Interviewer: What surface of the target, phage tail protein E, does this minibinder cover?

Designer: A helical one, with a mix of hydrophobic, polar and charged side chains. Every structure and outcome here is a computer prediction, with nothing measured in a lab.

Interviewer: The target sequence is: MNEAKQLQEDLGVNTVVKLKYPVRLATGQMLDQVTVRRLCVGDLRAVSHLTNEAEQELALFARMTGMIPEDLDCLDLVDWKQLQETFRRFTESDQNK

The starting binder, 63 residues long, is: SEDERIVERISREAYEALREAGLDNPEARERVIADAEAPFLRHFPTGRAISILIQFVKDLDAQ

Predicted starting complex, target first:
């Protein structure tokens, strides 16, 4: 009877990314994890006025994480890569098991 | 229609990525776009993949 607790519902709405290098937010709060939501077409449309790929990515990730761009700019590159990998999973079909 | 042209473009990119990875299946190309199966996005830097998705949305909105 393992606690296969079936934490099932959070996998589709909220994904938690643990930061390897905690970051101090503009509010002064220390953040050691980021709650990430899945994106929809409307999120892409909201950043479609930007033409620079780097600006598009930053703006989209701000929407994905609820973080302001200035705070995202302070993430360690290792943690930025974790966000990029999470984004890639959102664009893939659910075929891995 | 315009939707069909957008789907065709993405399917070609996905097909080319699958072919480069050694998984060439001509019949599968027609189905890759319909289910948001975009394995080709893993062959691009994340910013480029986002730009591709944004252009797809722009093309749909231009219908």
């Amino acid at each position: 009877m393992n606690e296969a607790k079936q934490l099932q519902e959070d996998l589709g709405v909220n994904t938690v990314v643990k930061l390897k290098y905690p970051v101090r937010l503009a509010t002064g709060q220390m953040l050691d994890q980021v709650t990430v939501r899945r994106l929809c077409v409307g999120d892409l449309r909201a950043v479609s006025h930007l033409t620079n790929e780097a600006e598009q990515e930053l703006a989209l990730f701000a929407r994905m994480t609820g973080m302001i761009p200035e705070d995202l700019d302070c993430l360690d590159l290792v943690d930025w890569k974790q966000l990029q990998e999470t984004f890639r999973r959102f664009t893939e079909s659910d075929q891995n098991k | 229609s315009e939707d069909e042209r957008i789907v065709e473009r993405i399917s070609r990119e996905a097909y080319e990525a699958l072919r480069e990875a050694g998984l060439d299946n001509p019949e599968a190309r027609e189905r890759v776009i319909a289910d948001a199966e975009a394995p080709f996005l893993r062959h691009f830097p994340t910013g480029r993949a986002i730009s591709i998705l944004i252009q797809f949305v722009k093309d749909l909105d231009a219908q």

The first design changes binder arginine 48 to leucine, isoleucine 50 to asparagine, isoleucine 54 to phenylalanine and lysine 58 to arginine, all in helix 3. Their original contacts are unknown, since the starting binder cannot be placed reliably. Tell me whether it gains or loses affinity.

Designer: It loses predicted affinity. Its placement is also uncertain, so contacts cannot explain why.

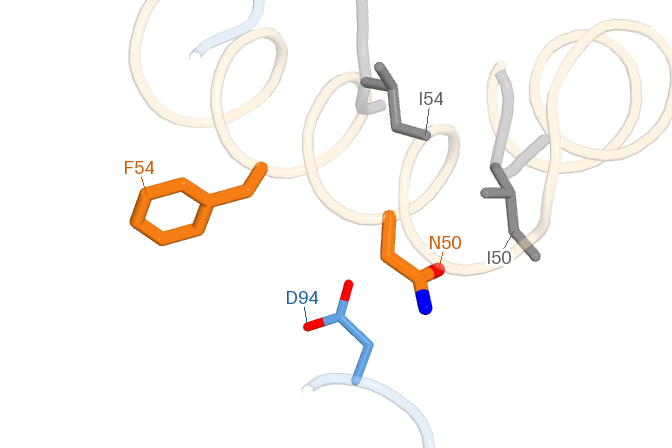
Isoleucine 54 to phenylalanine and isoleucine 50 to asparagine near target Asp94, with the old binder overlaid on the new pose, old side chains gray, new ones orange and target residues blue. These views use one predicted model apiece and draw its polar contacts as dashes; the text goes by what most predictions agree on, which may be fewer bonds.

Interviewer: How does changing loop proline 45 to leucine look for binding, with arginine 48 to tyrosine, leucine 53 to methionine and aspartate 61 to glycine in helix 3?

Designer: Poor; predicted binding deteriorates. There is still no dependable pose, and no single mutation can be blamed.

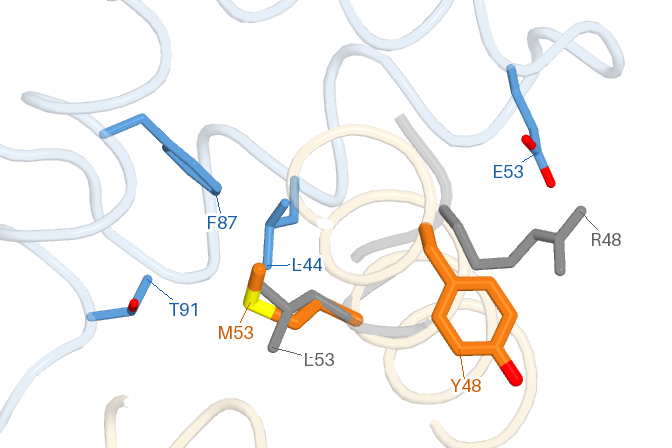
Leucine 53 to methionine and arginine 48 to tyrosine, with target Leu44, Glu53, Phe87 and Thr91.

Interviewer: True or false: leucine 41 to glutamine, in helix 2, would outperform the starting design.

Designer: False, it is predicted to underperform. Losing a hydrophobic side chain may matter, but neither pose is clear enough to tell.

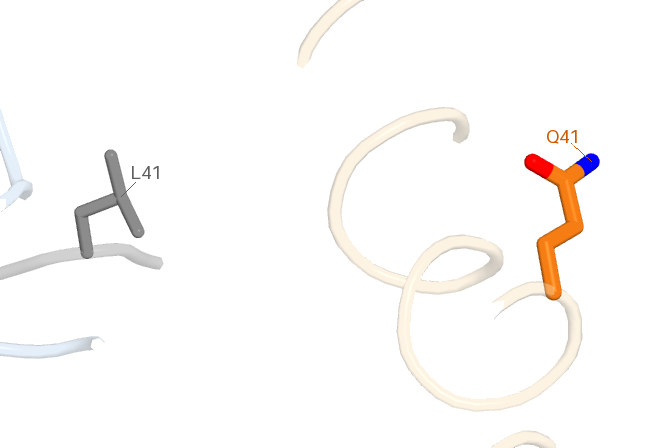
Leucine 41 to glutamine, with the old binder overlaid on the new pose and no target residue close enough to draw.

Interviewer: Tell me whether lysine 58 to arginine alone gains or loses affinity.

Designer: Neither; computed affinity is about the same. The swap preserves positive charge, and the pose remains unresolved. The starting design stays.

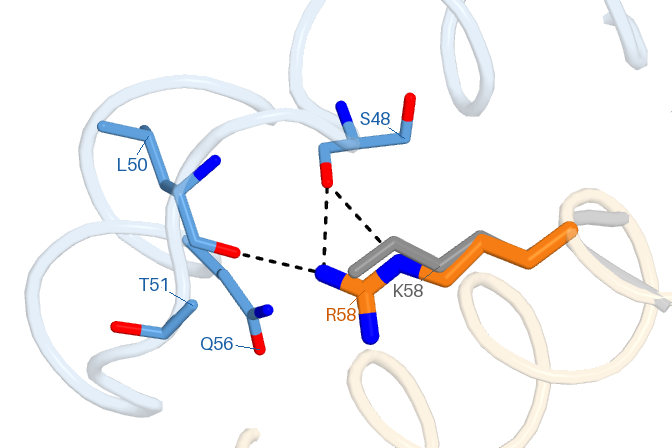
Lysine 58 to arginine, with target Ser48, Leu50, Thr51 and Gln56.

Interviewer: How does proline 45 to tyrosine, in the loop, look for binding?

Designer: Poor; modelled binding weakens, with no trustworthy contacts to explain it.

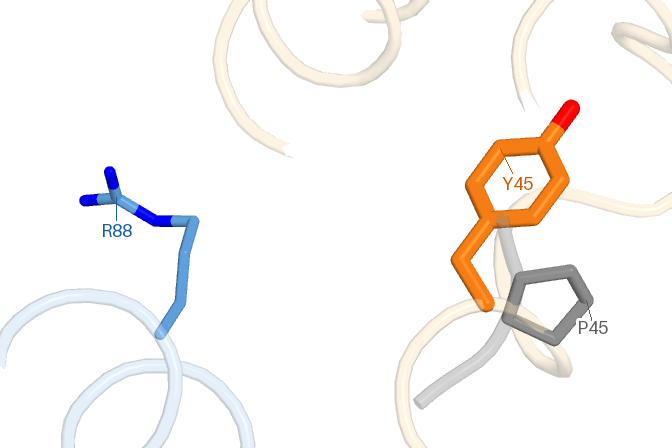
Proline 45 to tyrosine, with target Arg88.

Interviewer: True or false: proline 45 to glycine would outperform the starting design.

Designer: True, by a large predicted margin, making it the best design so far. The binder now has a well-defined pose, in which Gly45 only grazes target Arg88. Removing proline seems insufficient, since tyrosine fares worse, as does the design containing leucine here. Glycine's small size and backbone freedom probably let the loop turn so that its neighbours meet the target.

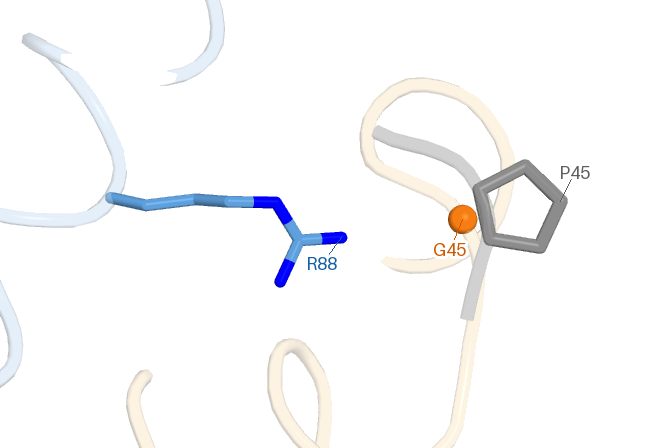
Proline 45 to glycine, with target Arg88.

Interviewer: With Gly45 carried forward, take glycine 47 to asparagine, serine 51 to arginine, isoleucine 54 to serine and aspartate 61 to glutamine. In helix 3, Gly47 brushes target Glu53 and Glu57, Ser51 hydrogen-bonds to target Gln56, Ile54 rests against target Ser48 and Gln56, and Asp61 forms a salt bridge with target Arg45. Does affinity rise or fall?

Designer: Predicted affinity falls sharply, and the pose becomes uncertain. Crowding at binder position 51, lost packing and a lost charge pair could all contribute.

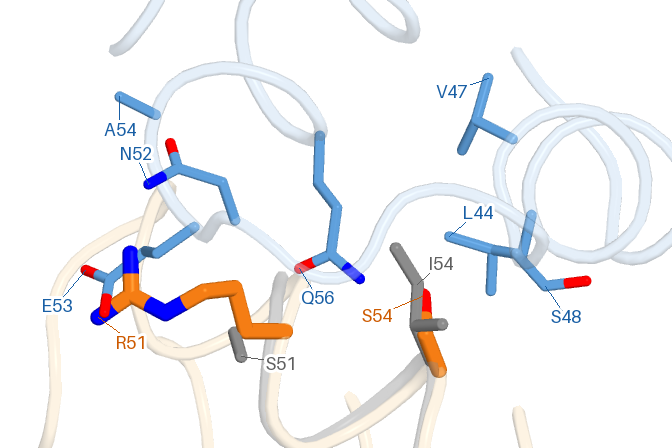
Serine 51 to arginine and isoleucine 54 to serine, overlaid on the earlier pose near target Leu44, Ser48, Glu53 and Gln56.

Interviewer: How does glycine 47 to alanine look, at that light contact with target Glu53 and Glu57?

Designer: Unremarkable, with predicted binding about unchanged, so it is not kept. Alanine sits against both glutamates, but binder Arg48 loses a backbone hydrogen bond to target Glu53. The effects may cancel.

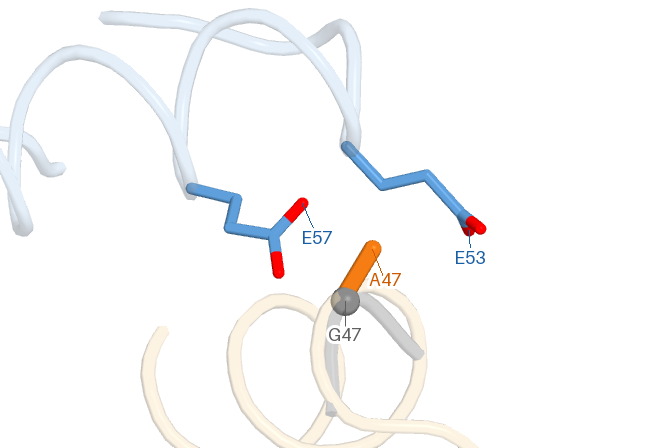
Glycine 47 to alanine, with target Glu53 and Glu57.

Interviewer: True or false: aspartate 61 to isoleucine, replacing a salt-bridge partner of target Arg45, would outperform the best design so far.

Designer: False, it is expected to underperform. Ile61 lies against target Arg45, and binder Ile54 gains contact with target Val47, but that packing apparently cannot replace the attraction of opposite charges.

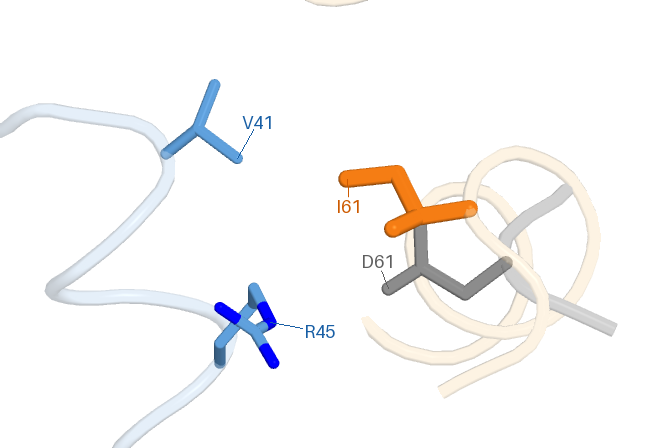
Aspartate 61 to isoleucine, with target Val41 and Arg45.

Interviewer: Consider leucine 41 to phenylalanine, isoleucine 50 to glutamine, serine 51 to alanine and isoleucine 54 to valine. Leu41 nestles against target Phe87, Arg88 and Thr91, and Ile50 against target Glu57, Leu60 and Phe87. Ser51 and Ile54 both meet target Gln56. Is affinity gained or lost?

Designer: Much predicted affinity is lost, along with any reliable placement. Glutamine brings a polar group to a hydrophobic patch, and alanine lacks serine's hydrogen-bonding hydroxyl. Both are plausible costs, though neither is isolated.

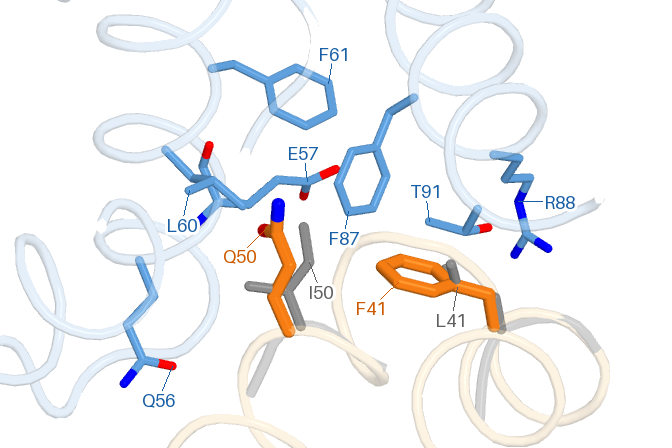
Leucine 41 to phenylalanine and isoleucine 50 to glutamine, overlaid on the earlier pose near target Leu60, Phe87, Arg88 and Thr91.

Interviewer: How does a design with tyrosine 15 to leucine, glutamate 30 to aspartate, proline 39 to alanine and glycine 47 to alanine look? Tyr15 in helix 1 and Pro39 in helix 2 have no lasting target contacts. Glu30, in helix 2, touches target Val41 and forms a salt bridge with target Arg45, while Gly47 skims the two target glutamates.

Designer: Promising: predicted binding improves, and all four mutations carry forward. Leu15 and Ala39 still make no steady contact. Asp30 loses the salt bridge and only brushes target Val41, while Ala47 again adds packing as Arg48 loses its backbone hydrogen bond. These contacts do not explain the gain, and Ala47 alone is neutral. Replacing proline may steady helix 2, but that is an inference.

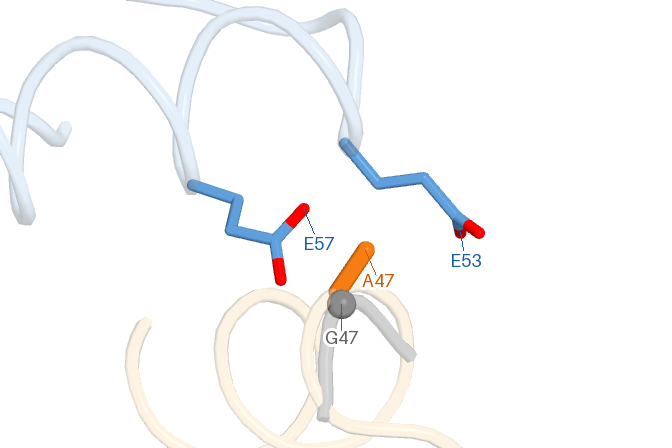
Glycine 47 to alanine, with target Glu53 and Glu57.

Interviewer: Binder Phe44, in the loop, makes a backbone hydrogen bond to target Arg88. True or false: phenylalanine 44 to lysine would outperform the best design so far.

Designer: False, it is predicted to bind far more weakly, with no settled pose. Lysine has the same backbone atoms, so the ring may be what holds the loop in shape.

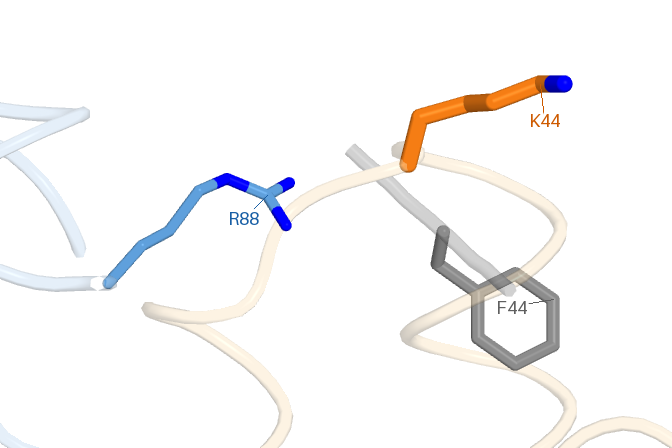
Phenylalanine 44 to lysine, overlaid on the earlier pose near target Arg88.

Interviewer: Take aspartate 35 to proline and glutamate 37 to glutamine in helix 2, with serine 51 to aspartate and valine 57 to asparagine in helix 3. Asp35 hydrogen-bonds to target Gln95, Glu37 meets target Thr91, Ser51 contacts target Glu53 and Gln56, and Val57 grazes target Val41, Leu44 and Arg45. Does this gain or lose affinity?

Designer: It loses heavily in the prediction, and cannot be placed with confidence. Proline may disrupt helix 2, and target Glu53 may repel the new Asp51.

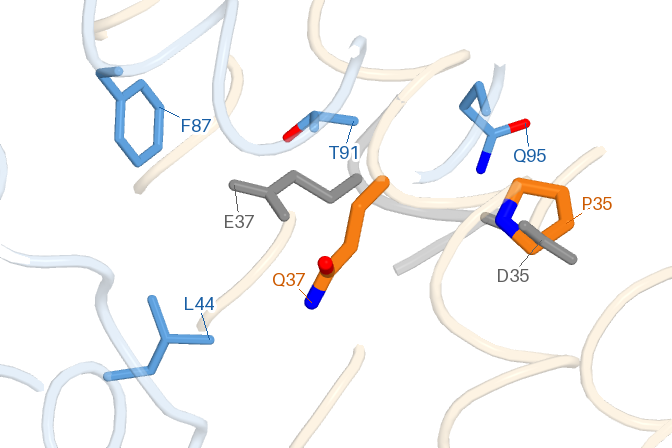
Glutamate 37 to glutamine and aspartate 35 to proline, overlaid on the earlier pose near target Leu44, Phe87, Thr91 and Gln95.

Interviewer: How does phenylalanine 44 to asparagine look, at that backbone link to target Arg88?

Designer: Very poor; modelled binding drops steeply and the pose is again unclear. Asparagine is uncharged, so charge repulsion cannot explain both replacements. Losing the ring's support for the loop would fit both.

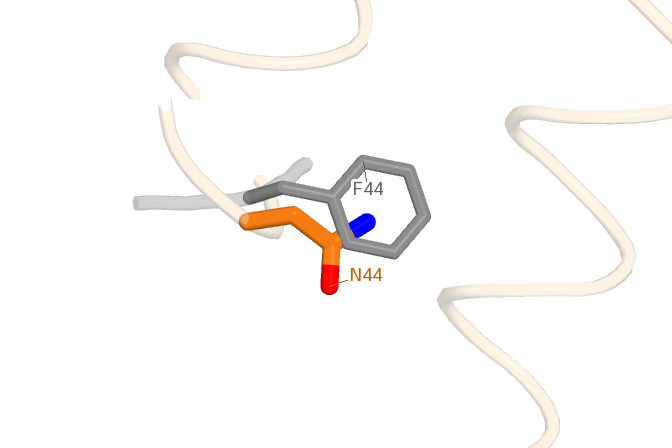
Phenylalanine 44 to asparagine, overlaid on the earlier pose with no target residue close enough to draw.

Interviewer: Now alanine 38 to phenylalanine, alanine 47 to phenylalanine, serine 51 to histidine and leucine 53 to tryptophan. Ala38, in helix 2, touches target Gln95. In helix 3, Ala47 and Ser51 lie against target Glu53, and Leu53 against target Leu44. True or false: this would outperform the best design so far.

Designer: False, it is predicted to fall far behind, without a dependable pose. Every replacement is bulkier, so together they probably crowd the interface.

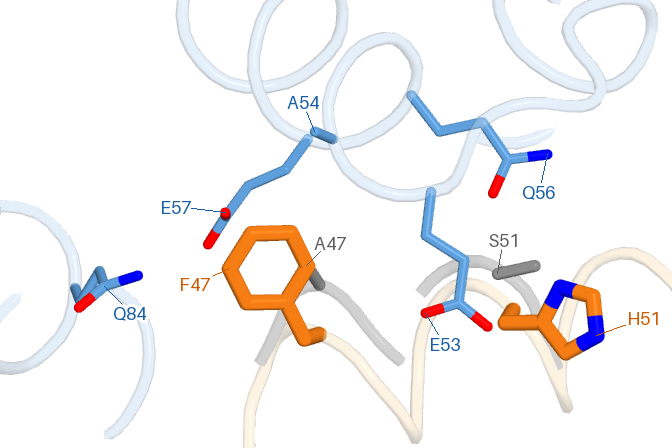
Alanine 47 to phenylalanine and serine 51 to histidine, with target Glu53, Gln56, Glu57 and Gln84.

Interviewer: Consider glutamate 37 to tyrosine, alanine 38 to threonine, alanine 47 to tyrosine and arginine 48 to isoleucine. Glu37 meets target Thr91, Ala38 target Gln95 and Ala47 the target glutamates, while Arg48 forms a salt bridge with target Glu53. Tell me whether affinity rises or falls.

Designer: Computed affinity falls a long way, leaving the placement in doubt. Bulk at binder position 47 and the missing salt bridge are reasonable suspects, though their effects cannot be separated.

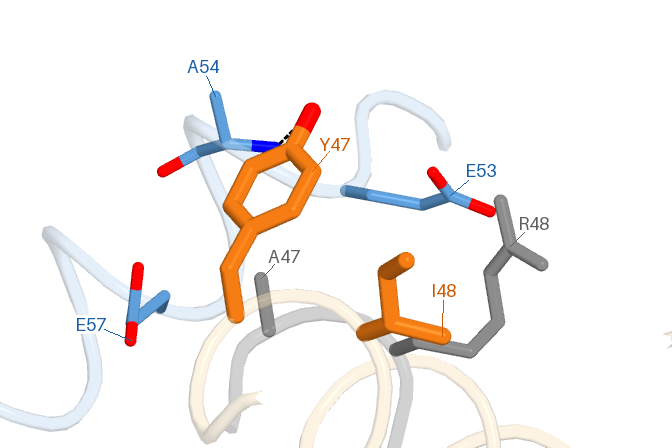
Alanine 47 to tyrosine and arginine 48 to isoleucine, with target Glu53, Ala54 and Glu57.

Interviewer: How does valine 57 to isoleucine look, where valine only just reaches target Val41, Leu44 and Arg45?

Designer: Unremarkable; predicted binding is about the same, so valine stays. Isoleucine makes fuller contact with target Leu44 and Arg45, but that seems to add little.

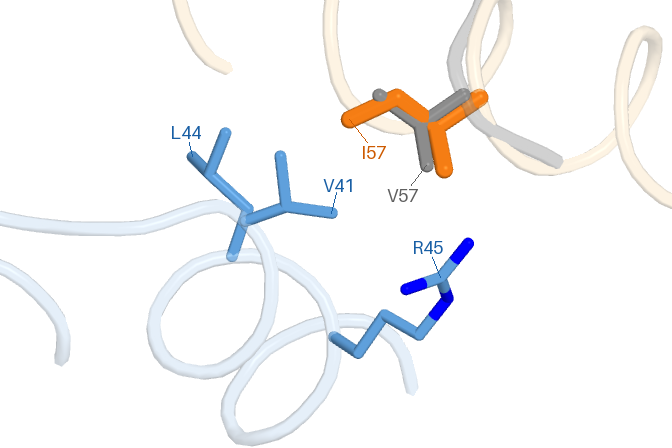
Valine 57 to isoleucine, with target Val41, Leu44 and Arg45.

Interviewer: Take arginine 29 to tyrosine, glutamate 37 to methionine and alanine 39 to phenylalanine in helix 2, plus alanine 47 to glycine. Arg29 and Ala39 lack steady target contacts, Glu37 meets target Thr91, and Ala47 meets the target glutamates. True or false: this would outperform the best design so far.

Designer: False, its predicted binding is far weaker. Tyr29 brushes target Val41 and Arg45, Met37 lies against target Phe87 and Thr91, and Phe39 finds no lasting partner. Gly47 loosens contact with the glutamates, and Phe44 loses its backbone hydrogen bond to target Arg88. A disturbed loop may outweigh the added packing, though the responsible mutation is unclear.

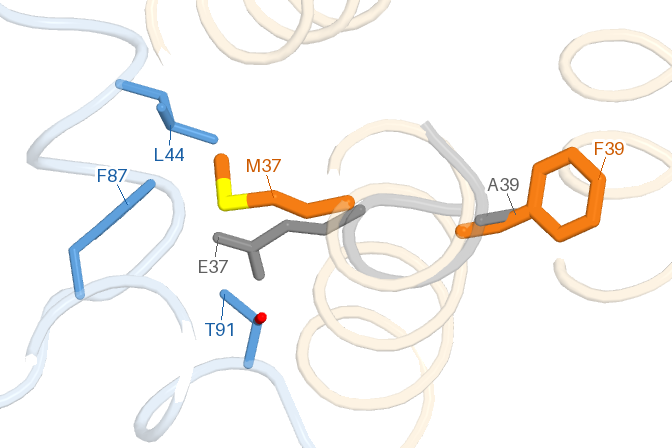
Glutamate 37 to methionine and alanine 39 to phenylalanine, with target Leu44, Phe87 and Thr91.

Interviewer: Which design is best overall?

Designer: The one combining proline 45 to glycine with tyrosine 15 to leucine, glutamate 30 to aspartate, proline 39 to alanine and glycine 47 to alanine. It is predicted to bind far better than the start, through a confidently modelled interface.

Its sequence is: SEDERIVERISREALEALREAGLDNPEARDRVIADAEAAFLRHFGTARAISILIQFVKDLDAQ

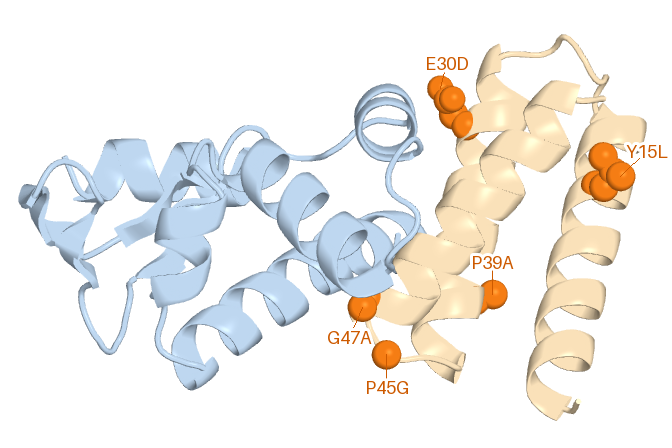
The whole final complex, with the target pale blue, the binder pale orange and side chains that differ from the start as orange spheres.

Interviewer: What does this target want from a binder?

Designer: The predictions favor hydrophobic side chains at two patches: binder Leu41 and Ile50 around target Phe87, and binder Ile33, Leu53 and Ile54 along target Val41 and Leu44. Opposite charges pair binder Arg48 with target Glu53 and binder Asp61 with target Arg45. Hydrogen bonds join binder Asp35 to target Gln95, Ser51 to target Gln56, Lys58 to the backbone of target Ser48, and both Phe44 and Thr46 to target Arg88.

The clearest preferences are in the binder's loop: glycine at 45 and phenylalanine at 44. Glycine or alanine suits position 47, and valine or isoleucine suits 57. The predictions disfavor polar replacements for Phe44 and trading Asp61's charge for packing. Less certainly, because those mutations come in groups, they also argue against bulk at 38, 47 and 51, and polar side chains at 50 and 54.